Engineer: The target is arsenite methyltransferase from the Patescibacteria group: MFGLKENDIVADLGAGTGFYSIPAGALVPRGKIYAVELQKDFLATIKSKVKEAHLGNVEVIWGNVEKIGGTKIGDSVADAVISSNILFQVEDKENFILEIKRILKPKGRVLLVDWSLSSIMGATAVIPKNKAREMFEKKGFIVEREINAGDHHYGMILIKS

The starting design is a 73-residue minibinder: MTLEQIMKFIDYLLEKYAGDPDRAANEISQFLSRRHAKSLTEEERKRLNEKYNIVFRKDDGFWSAMYKPKKRQ

Predicted starting complex, target first:
């Protein structure tokens, strides 16, 4: 995991079935996970997994990550944001990145993971790594490093400057 | 994406994550939600439900998709 401290506050934006939120909750026992999702079936799934894992530090939020304030998380609250397989889906990518910037503390980090499979999904269905980097850099993020996210994903750690 | 491209990608994910069904469910469900679920016709959603047991819902104008593996036979 990308260097989480036990007391970190982490926002998982577009949390899906809780694939990242549940393990992250176990890694930050003195911190907190905000699992933000718009889809009610996903919210129900995350709540069930949180109960099964006996995690008291995972808060499930019904929110829209494409609107400023839509995560319902306050300004400069989060030490880290997880953006996994969501950047290609959102229509307003600028607002998405600005909402990430709003909720992150100064020097907060983003774990960005997204699809690179243009041969299967079509070139317009993926957001190329270099374009994703440019979008975040235009909003004041700095790429700290690239990470290995598997055969058909790219990953990077970005820092709010 | 066409329905055929979507089905090809779902089959790819099922093969890639055959040893990790929780990850397969997460990846398929996230992939289909929002834009892809919105762009499909009712007939196309029915075909995906019949083949993969993917359940589509529309809540407050937003589409979601959830992959639910069928029971073993």
């Amino acid at each position: 995991m990308f260097g989480l401290k036990e007391n970190d506050i982490v926002a998982d934006l577009g949390a899906g079935t809780g694939f990242y939120s549940i393990p992250a909750g176990a890694l930050v026992p003195r911190g907190k996970i905000y699992a933000v999702e718009l889809q009610k079936d996903f919210l129900a799934t995350i709540k069930s997994k949180v109960k099964e894992a006996h995690l008291g530090n995972v808060e499930v939020i019904w929110g829209n990550v494409e609107k400023i304030g839509g995560t319902k998380i306050g300004d400069s609250v989060a030490d880290a944001v997880i953006s996994s397989n969501i950047l290609f889906q959102v229509e307003d990518k600028e607002n998405f990145i600005l909402e990430i910037k709003r909720i992150l503390k100064p020097k907060g980090r983003v774990l960005l993971v997204d699809w690179s499979l243009s041969s299967i999904m079509g070139a317009t269905a993926v957001i190329p790594k270099n374009k994703a980097r440019e979008m975040f850099e235009k909003k004041g993020f700095i790429v700290e490093r690239e990470i290995n996210a598997g055969d058909h994903h790219y990953g990077m750690i970005l820092i709010k400057s | 994406m066409t329905l055929e491209q979507i089905m090809k990608f779902i089959d790819y994910l099922l093969e890639k994550y055959a040893g990790d069904p929780d990850r397969a469910a997460n990846e398929i469900s996230q992939f289909l939600s929002r834009r892809h679920a919105k762009s499909l016709t009712e007939e196309e959603r029915k075909r995906l439900n019949e083949k993969y047991n993917i359940v589509f819902r529309k809540d407050d104008g937003f589409w979601s998709a959830m992959y639910k593996p069928k029971k073993r036979q």

How does it sit?

Analyst: Every structure and binding outcome here is computed, not measured. On binder helix 1, Phe9 and Leu13 lean against target Trp115, with Phe9 also reaching target Ile120 and Met121. Helix 2 offers Asn26, Glu27 and Gly-facing Gln30 as hydrogen-bond partners for target Thr17, Asn85 and the Gly14 backbone, respectively. The binder's strands lie along target Leu38 to Phe42, where binder Arg57 forms a salt bridge with target Asp41.

Engineer: What comes of swapping binder Asn26 to Tyr, Gln30 to Lys and Met66 to Leu?

Analyst: The variant ranks better and becomes the working design. Tyr26 gives up target Thr17 to rest against Phe19 and Tyr20 and hydrogen-bond with Ser84. Lys30 keeps the bond to target Gly14 and adds the Ser84 and Asn85 backbones, whose carbonyls would suit its positive charge. On strand 2, Leu66 retains target Phe42 but leaves Asp41. No single swap can take the credit.

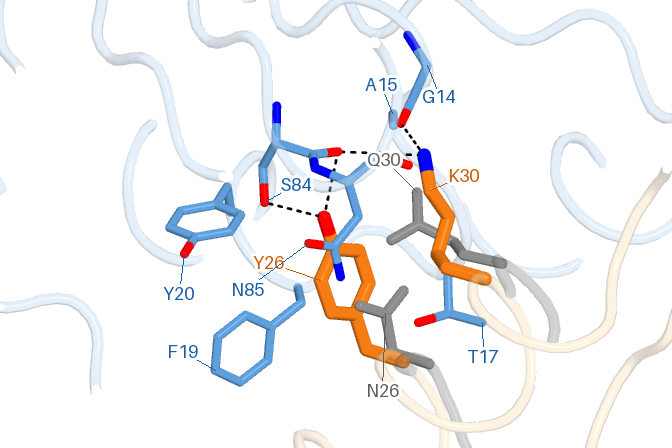
Gln30 to Lys and Asn26 to Tyr, with old side chains gray, new ones orange, and target residues including Phe19, Tyr20 and Ser84 blue. In every panel, a dashed line is a polar contact in that particular model; some don't hold up in repeat predictions, and the text doesn't count them.

Engineer: And Tyr26 to Asn alone?

Analyst: That is predicted to weaken binding. Asn regains target Thr17 and still touches Phe19, but loses Tyr20 and Ser84, suggesting that the tyrosine contributes in its own right. Tyr26 stays.

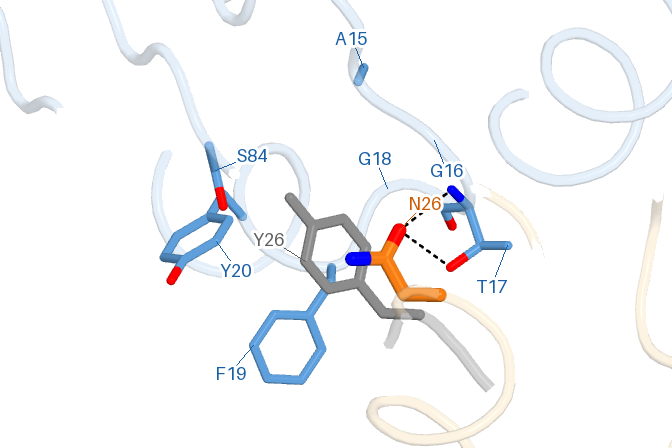
Tyr26 to Asn beside target Thr17, Phe19, Tyr20 and Ser84.

Engineer: What about Arg23 to Glu, Glu27 to Leu and Phe62 to Lys?

Analyst: They rank worse and are dropped. Position 23 trades target Phe19 for a hydrogen bond to Thr17. Leu27 touches target Trp115 but cannot keep the glutamate's hydrogen bonds to Asn85 and His153. Position 62 leaves target Leu38 for a salt bridge with Glu91. The new contacts apparently fail to cover the losses.

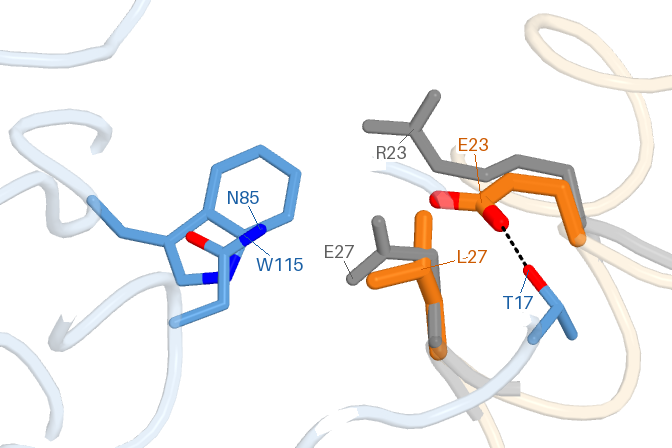
Glu27 to Leu and Arg23 to Glu near target Thr17, Asn85 and Trp115, with the old binder overlaid on the new pose.

Engineer: Lys16 to Arg, Arg23 to Val and Asp59 to His?

Analyst: The set is predicted to diminish binding, so the working design stands. The salt bridge from Lys16 to target Asp151 becomes a backbone hydrogen bond, while positions 23 and 59 lose their hold on target Phe19 and Lys40. Binder Tyr26 also slips off its aromatic neighbours.

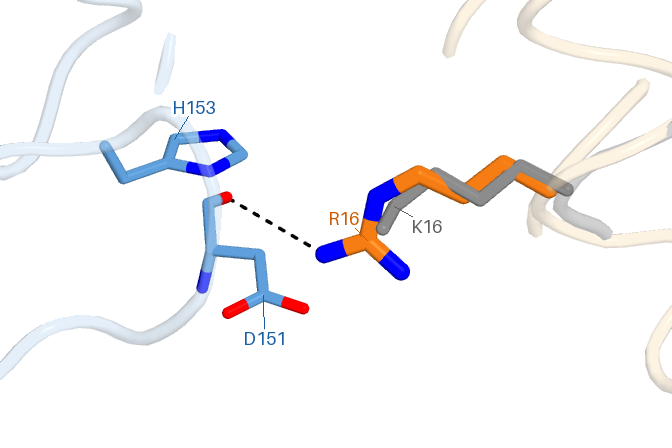
Lys16 to Arg near target Asp151 and His153, with the old binder overlaid on the new pose.

Engineer: How does Asp59 to Lys fare?

Analyst: It ranks worse and is not kept. Either side chain touches target Lys40 from strand 1, but lysine brings like charges together, so repulsion is the likely cost.

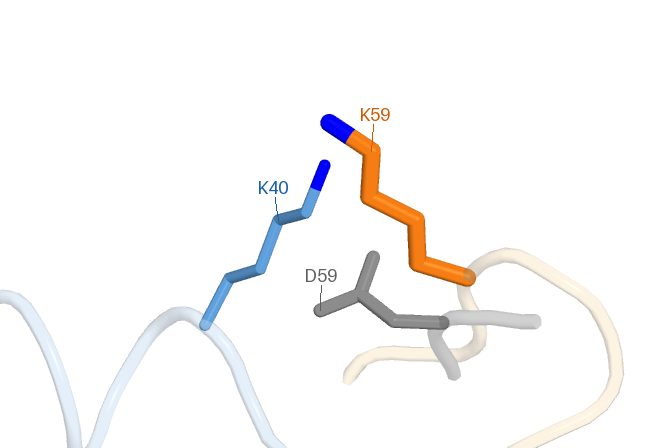
Asp59 to Lys beside target Lys40.

Engineer: Tyr26 to His, Arg57 to Thr and Phe62 to Tyr?

Analyst: This combination is predicted to be deleterious and is set aside. His26 stays against target Phe19 and Tyr20 without bonding to Ser84. The short, neutral Thr57 only grazes target Asp41, losing the salt bridge. Tyr62 keeps target Leu38 and adds a hydrogen bond to Asn64, seemingly too little compensation.

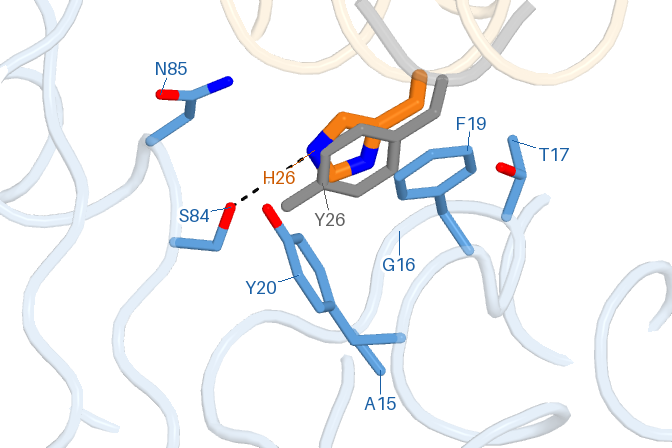
Tyr26 to His among target Phe19, Tyr20 and Ser84.

Engineer: What happens with Phe9 to Gln and Ala65 to Met?

Analyst: The variant ranks far worse and is discarded. Phe9 sits against target Trp115, Ile120 and Met121 in the working design, and Ala65 just brushes target Phe42. The variant cannot be placed reliably, so its contacts offer no explanation.

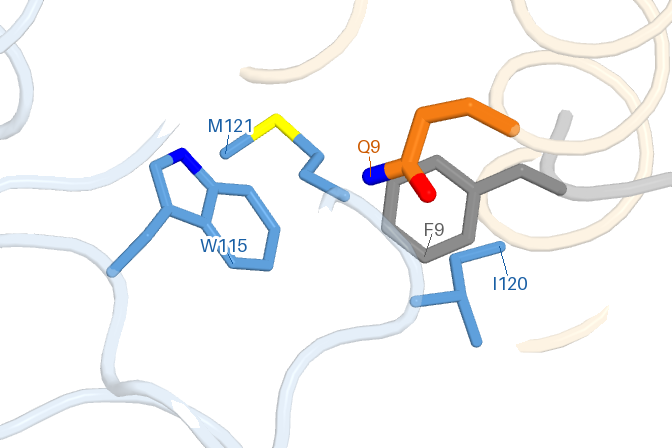
Phe9 to Gln with target Trp115, Ile120 and Met121.

Engineer: Met1 to Val, Tyr26 to Phe and Arg34 to Leu?

Analyst: Together they are predicted to weaken binding, and none is kept. Val1 preserves the contact with target Met121. Phe26 still meets target Phe19 and Tyr20 but lacks the hydroxyl for Ser84. In the loop, Leu34 touches target Gln39 and Gln89 but forfeits the salt bridge to Glu66. Either polar loss could matter.

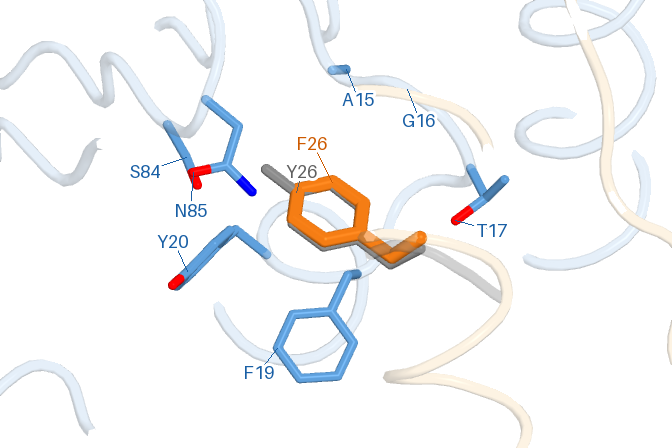
Tyr26 to Phe among target Phe19, Tyr20 and Ser84.

Engineer: And Lys16 to Met, Glu27 to Gly and Ser64 to Met?

Analyst: They rank worse, leaving the working design unchanged. Met16 lies against target His152 without the Asp151 salt bridge, and Gly27 loses the bonds to target Asn85 and His153. Glycine may also loosen helix 2. Met64 simply touches target Gln39, as serine does.

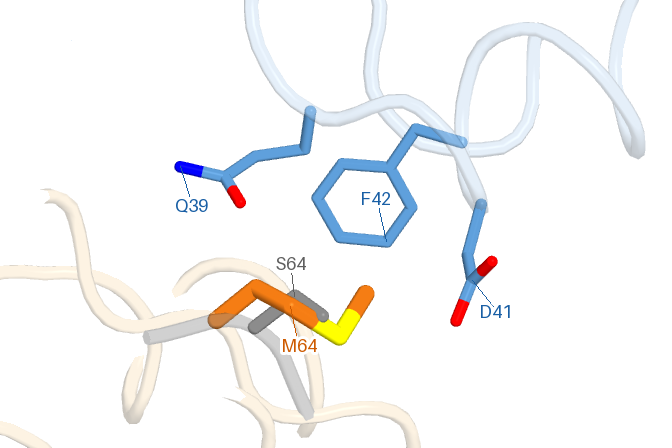
Ser64 to Met near target Gln39, Asp41 and Phe42.

Engineer: What of Tyr12 to Phe, Lys30 to Arg and Leu66 to Phe?

Analyst: These are predicted to diminish binding and are dropped. Phe12 keeps its packing but loses a hydrogen bond to target His152. Arg30 still bonds to the target backbone at Gly14, Ser84 and Asn85, but its own backbone lets go of Gln89. Position 66 shifts from target Phe42 to Asp41, probably a poorer neighbour for a nonpolar side chain.

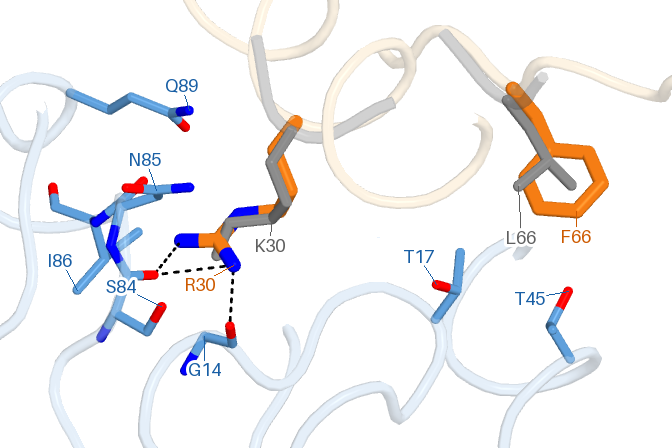
Lys30 to Arg and Leu66 to Phe with target Gly14, Thr45, Ser84, Asn85 and Gln89.

Engineer: Tyr26 to His by itself?

Analyst: It ranks worse, so tyrosine remains. The smaller ring meets target Phe19 and Tyr20 but misses Ser84, and binder Glu27 loses target His153. As with Asn and Phe here, the missing reach of the tyrosine hydroxyl is a plausible cause.

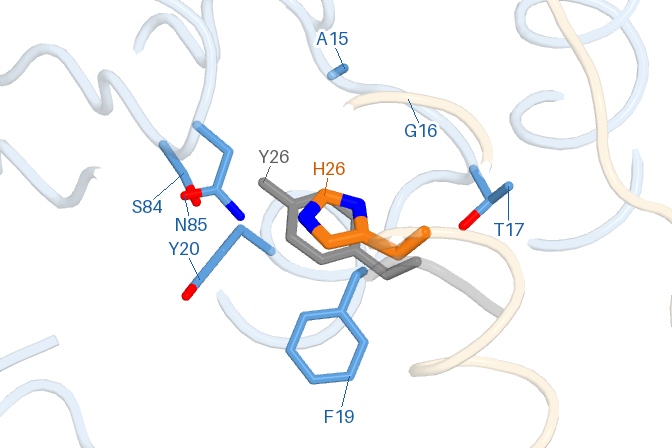
Tyr26 to His near target Phe19, Tyr20, Ser84 and Asn85.

Engineer: Tyr12 to Glu and Phe31 to Leu?

Analyst: The pair is predicted to boost binding and joins the working design. Glu12 only skims target Ile120 and His152, giving up the tyrosine's packing and hydrogen bond. On helix 2, Leu31 keeps target Met121 and adds Trp115, while binder Arg35 gains a bond to the target Phe88 backbone. Leucine may fit this hydrophobic patch more neatly, though neither swap is tested alone.

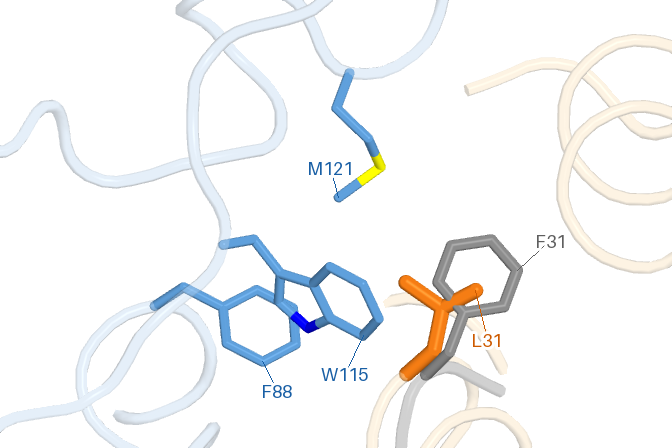
Phe31 to Leu among target Phe88, Trp115 and Met121.

Engineer: How about Glu27 to Lys and Arg57 to Tyr?

Analyst: That ranks far worse than the new working design and is discarded. Lys27 still hydrogen-bonds to target Asn85 and His153, so its contacts reveal little about the charge reversal. Tyr57 touches target Asp41 but cannot form the salt bridge, the clearest loss, though not necessarily the whole cause.

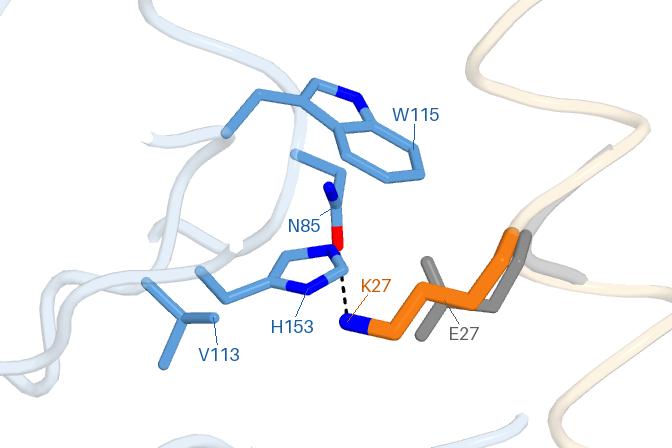
Glu27 to Lys near target Asn85, Trp115 and His153.

Engineer: Asp22 to Phe?

Analyst: The swap is predicted to be deleterious, and Asp22 stays. From helix 2, aspartate scarcely reaches target Phe19 and Lys49, whereas phenylalanine presses against both, plus Gly18 and Ile22. The added contacts do not explain the result.

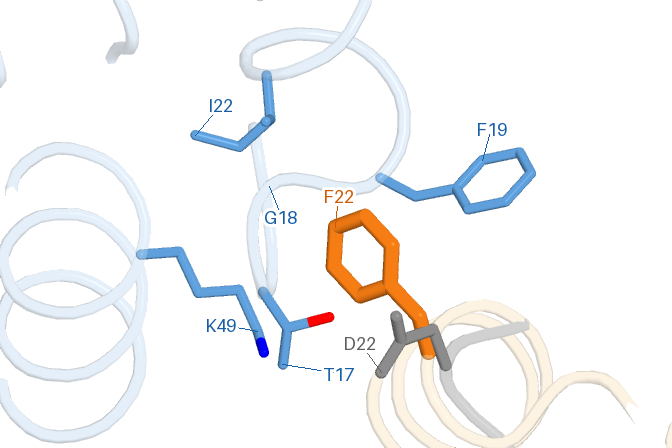
Asp22 to Phe beside target Gly18, Phe19, Ile22 and Lys49.

Engineer: And Tyr26 to Asn with Arg57 to Thr?

Analyst: They are predicted to weaken binding greatly and are left out. Asn26 again exchanges target Tyr20 and Ser84 for Thr17, and Thr57 replaces the salt bridge to target Asp41 with a hydrogen bond. Binder Glu27 and Lys30 also lose their bonds to target Asn85, suggesting that the disruption spreads along helix 2.

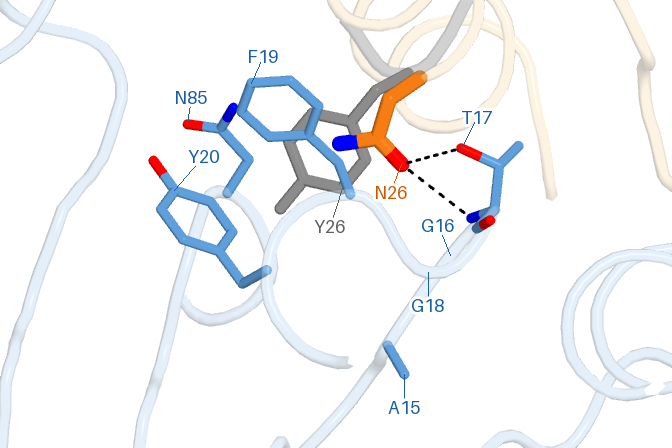
Tyr26 to Asn with target Thr17, Phe19, Tyr20 and Asn85.

Engineer: What does Ala25 to Glu do?

Analyst: It is predicted to strengthen binding and is carried forward. Alanine on helix 2 hardly reaches target Thr17. The longer glutamate rests against it and forms a salt bridge with target Lys49, a likely source of the gain.

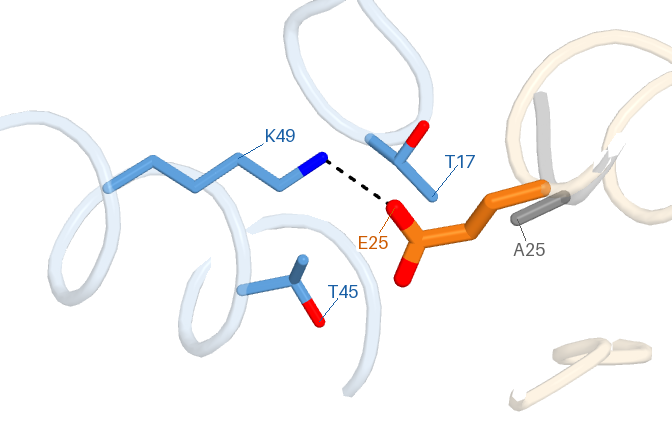
Ala25 to Glu near target Thr17, Thr45 and Lys49.

Engineer: Phe9 to Gln on its own?

Analyst: It ranks worse, and Phe9 stays. Glutamine touches target Ile120 and bonds to its backbone, but abandons Trp115, Met121 and His152. A hydrogen bond seems a poor substitute for a ring covering this largely nonpolar surface.

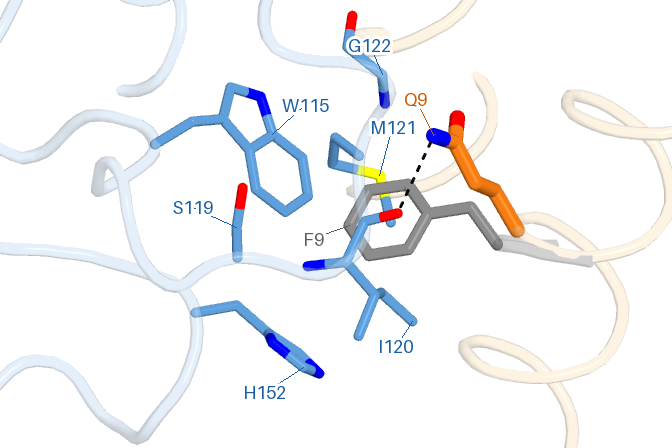
Phe9 to Gln among target Trp115, Ile120, Met121 and His152.

Engineer: Which design ranks best overall?

Analyst: The one combining Tyr12 to Glu, Ala25 to Glu, Asn26 to Tyr, Gln30 to Lys, Phe31 to Leu and Met66 to Leu. It ranks far better than the start, with a confidently predicted interface.

Its sequence is: MTLEQIMKFIDELLEKYAGDPDRAEYEISKLLSRRHAKSLTEEERKRLNEKYNIVFRKDDGFWSALYKPKKRQ

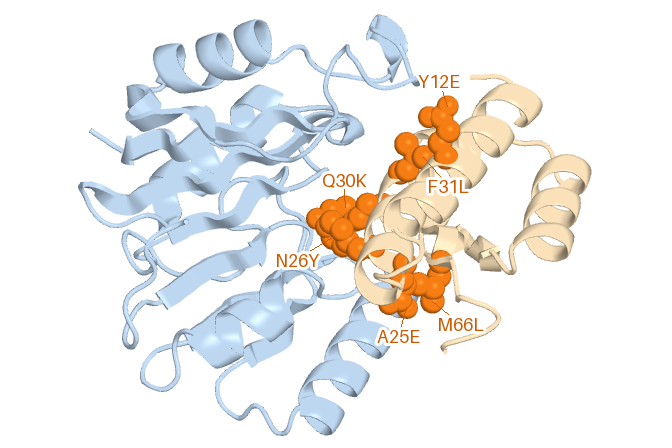
The final complex, with the target pale blue, the binder pale orange and side chains that differ from the start as orange spheres.

Engineer: So what does this target want from a binder?

Analyst: Single swaps give the firmest guidance. The predictions favor tyrosine at binder position 26, with its ring against target Phe19 and Tyr20 and its hydroxyl at Ser84. They also favor phenylalanine at 9 over the target's Trp115 patch, and glutamate at 25 facing target Lys49.

Grouped swaps suggest glutamate at 27 for target Asn85 and His153, lysine at 30 for the target's backbone carbonyls, and leucines at 31 and 66 for nonpolar packing. They also support keeping the salt bridges from binder Lys16, Arg34 and Arg57 to target Asp151, Glu66 and Asp41.

The predictions disfavor a positive charge at 59 beside target Lys40, a polar replacement at 9, anything at 26 that misses target Ser84, and a bulky ring at 22, even though it touches more of the target.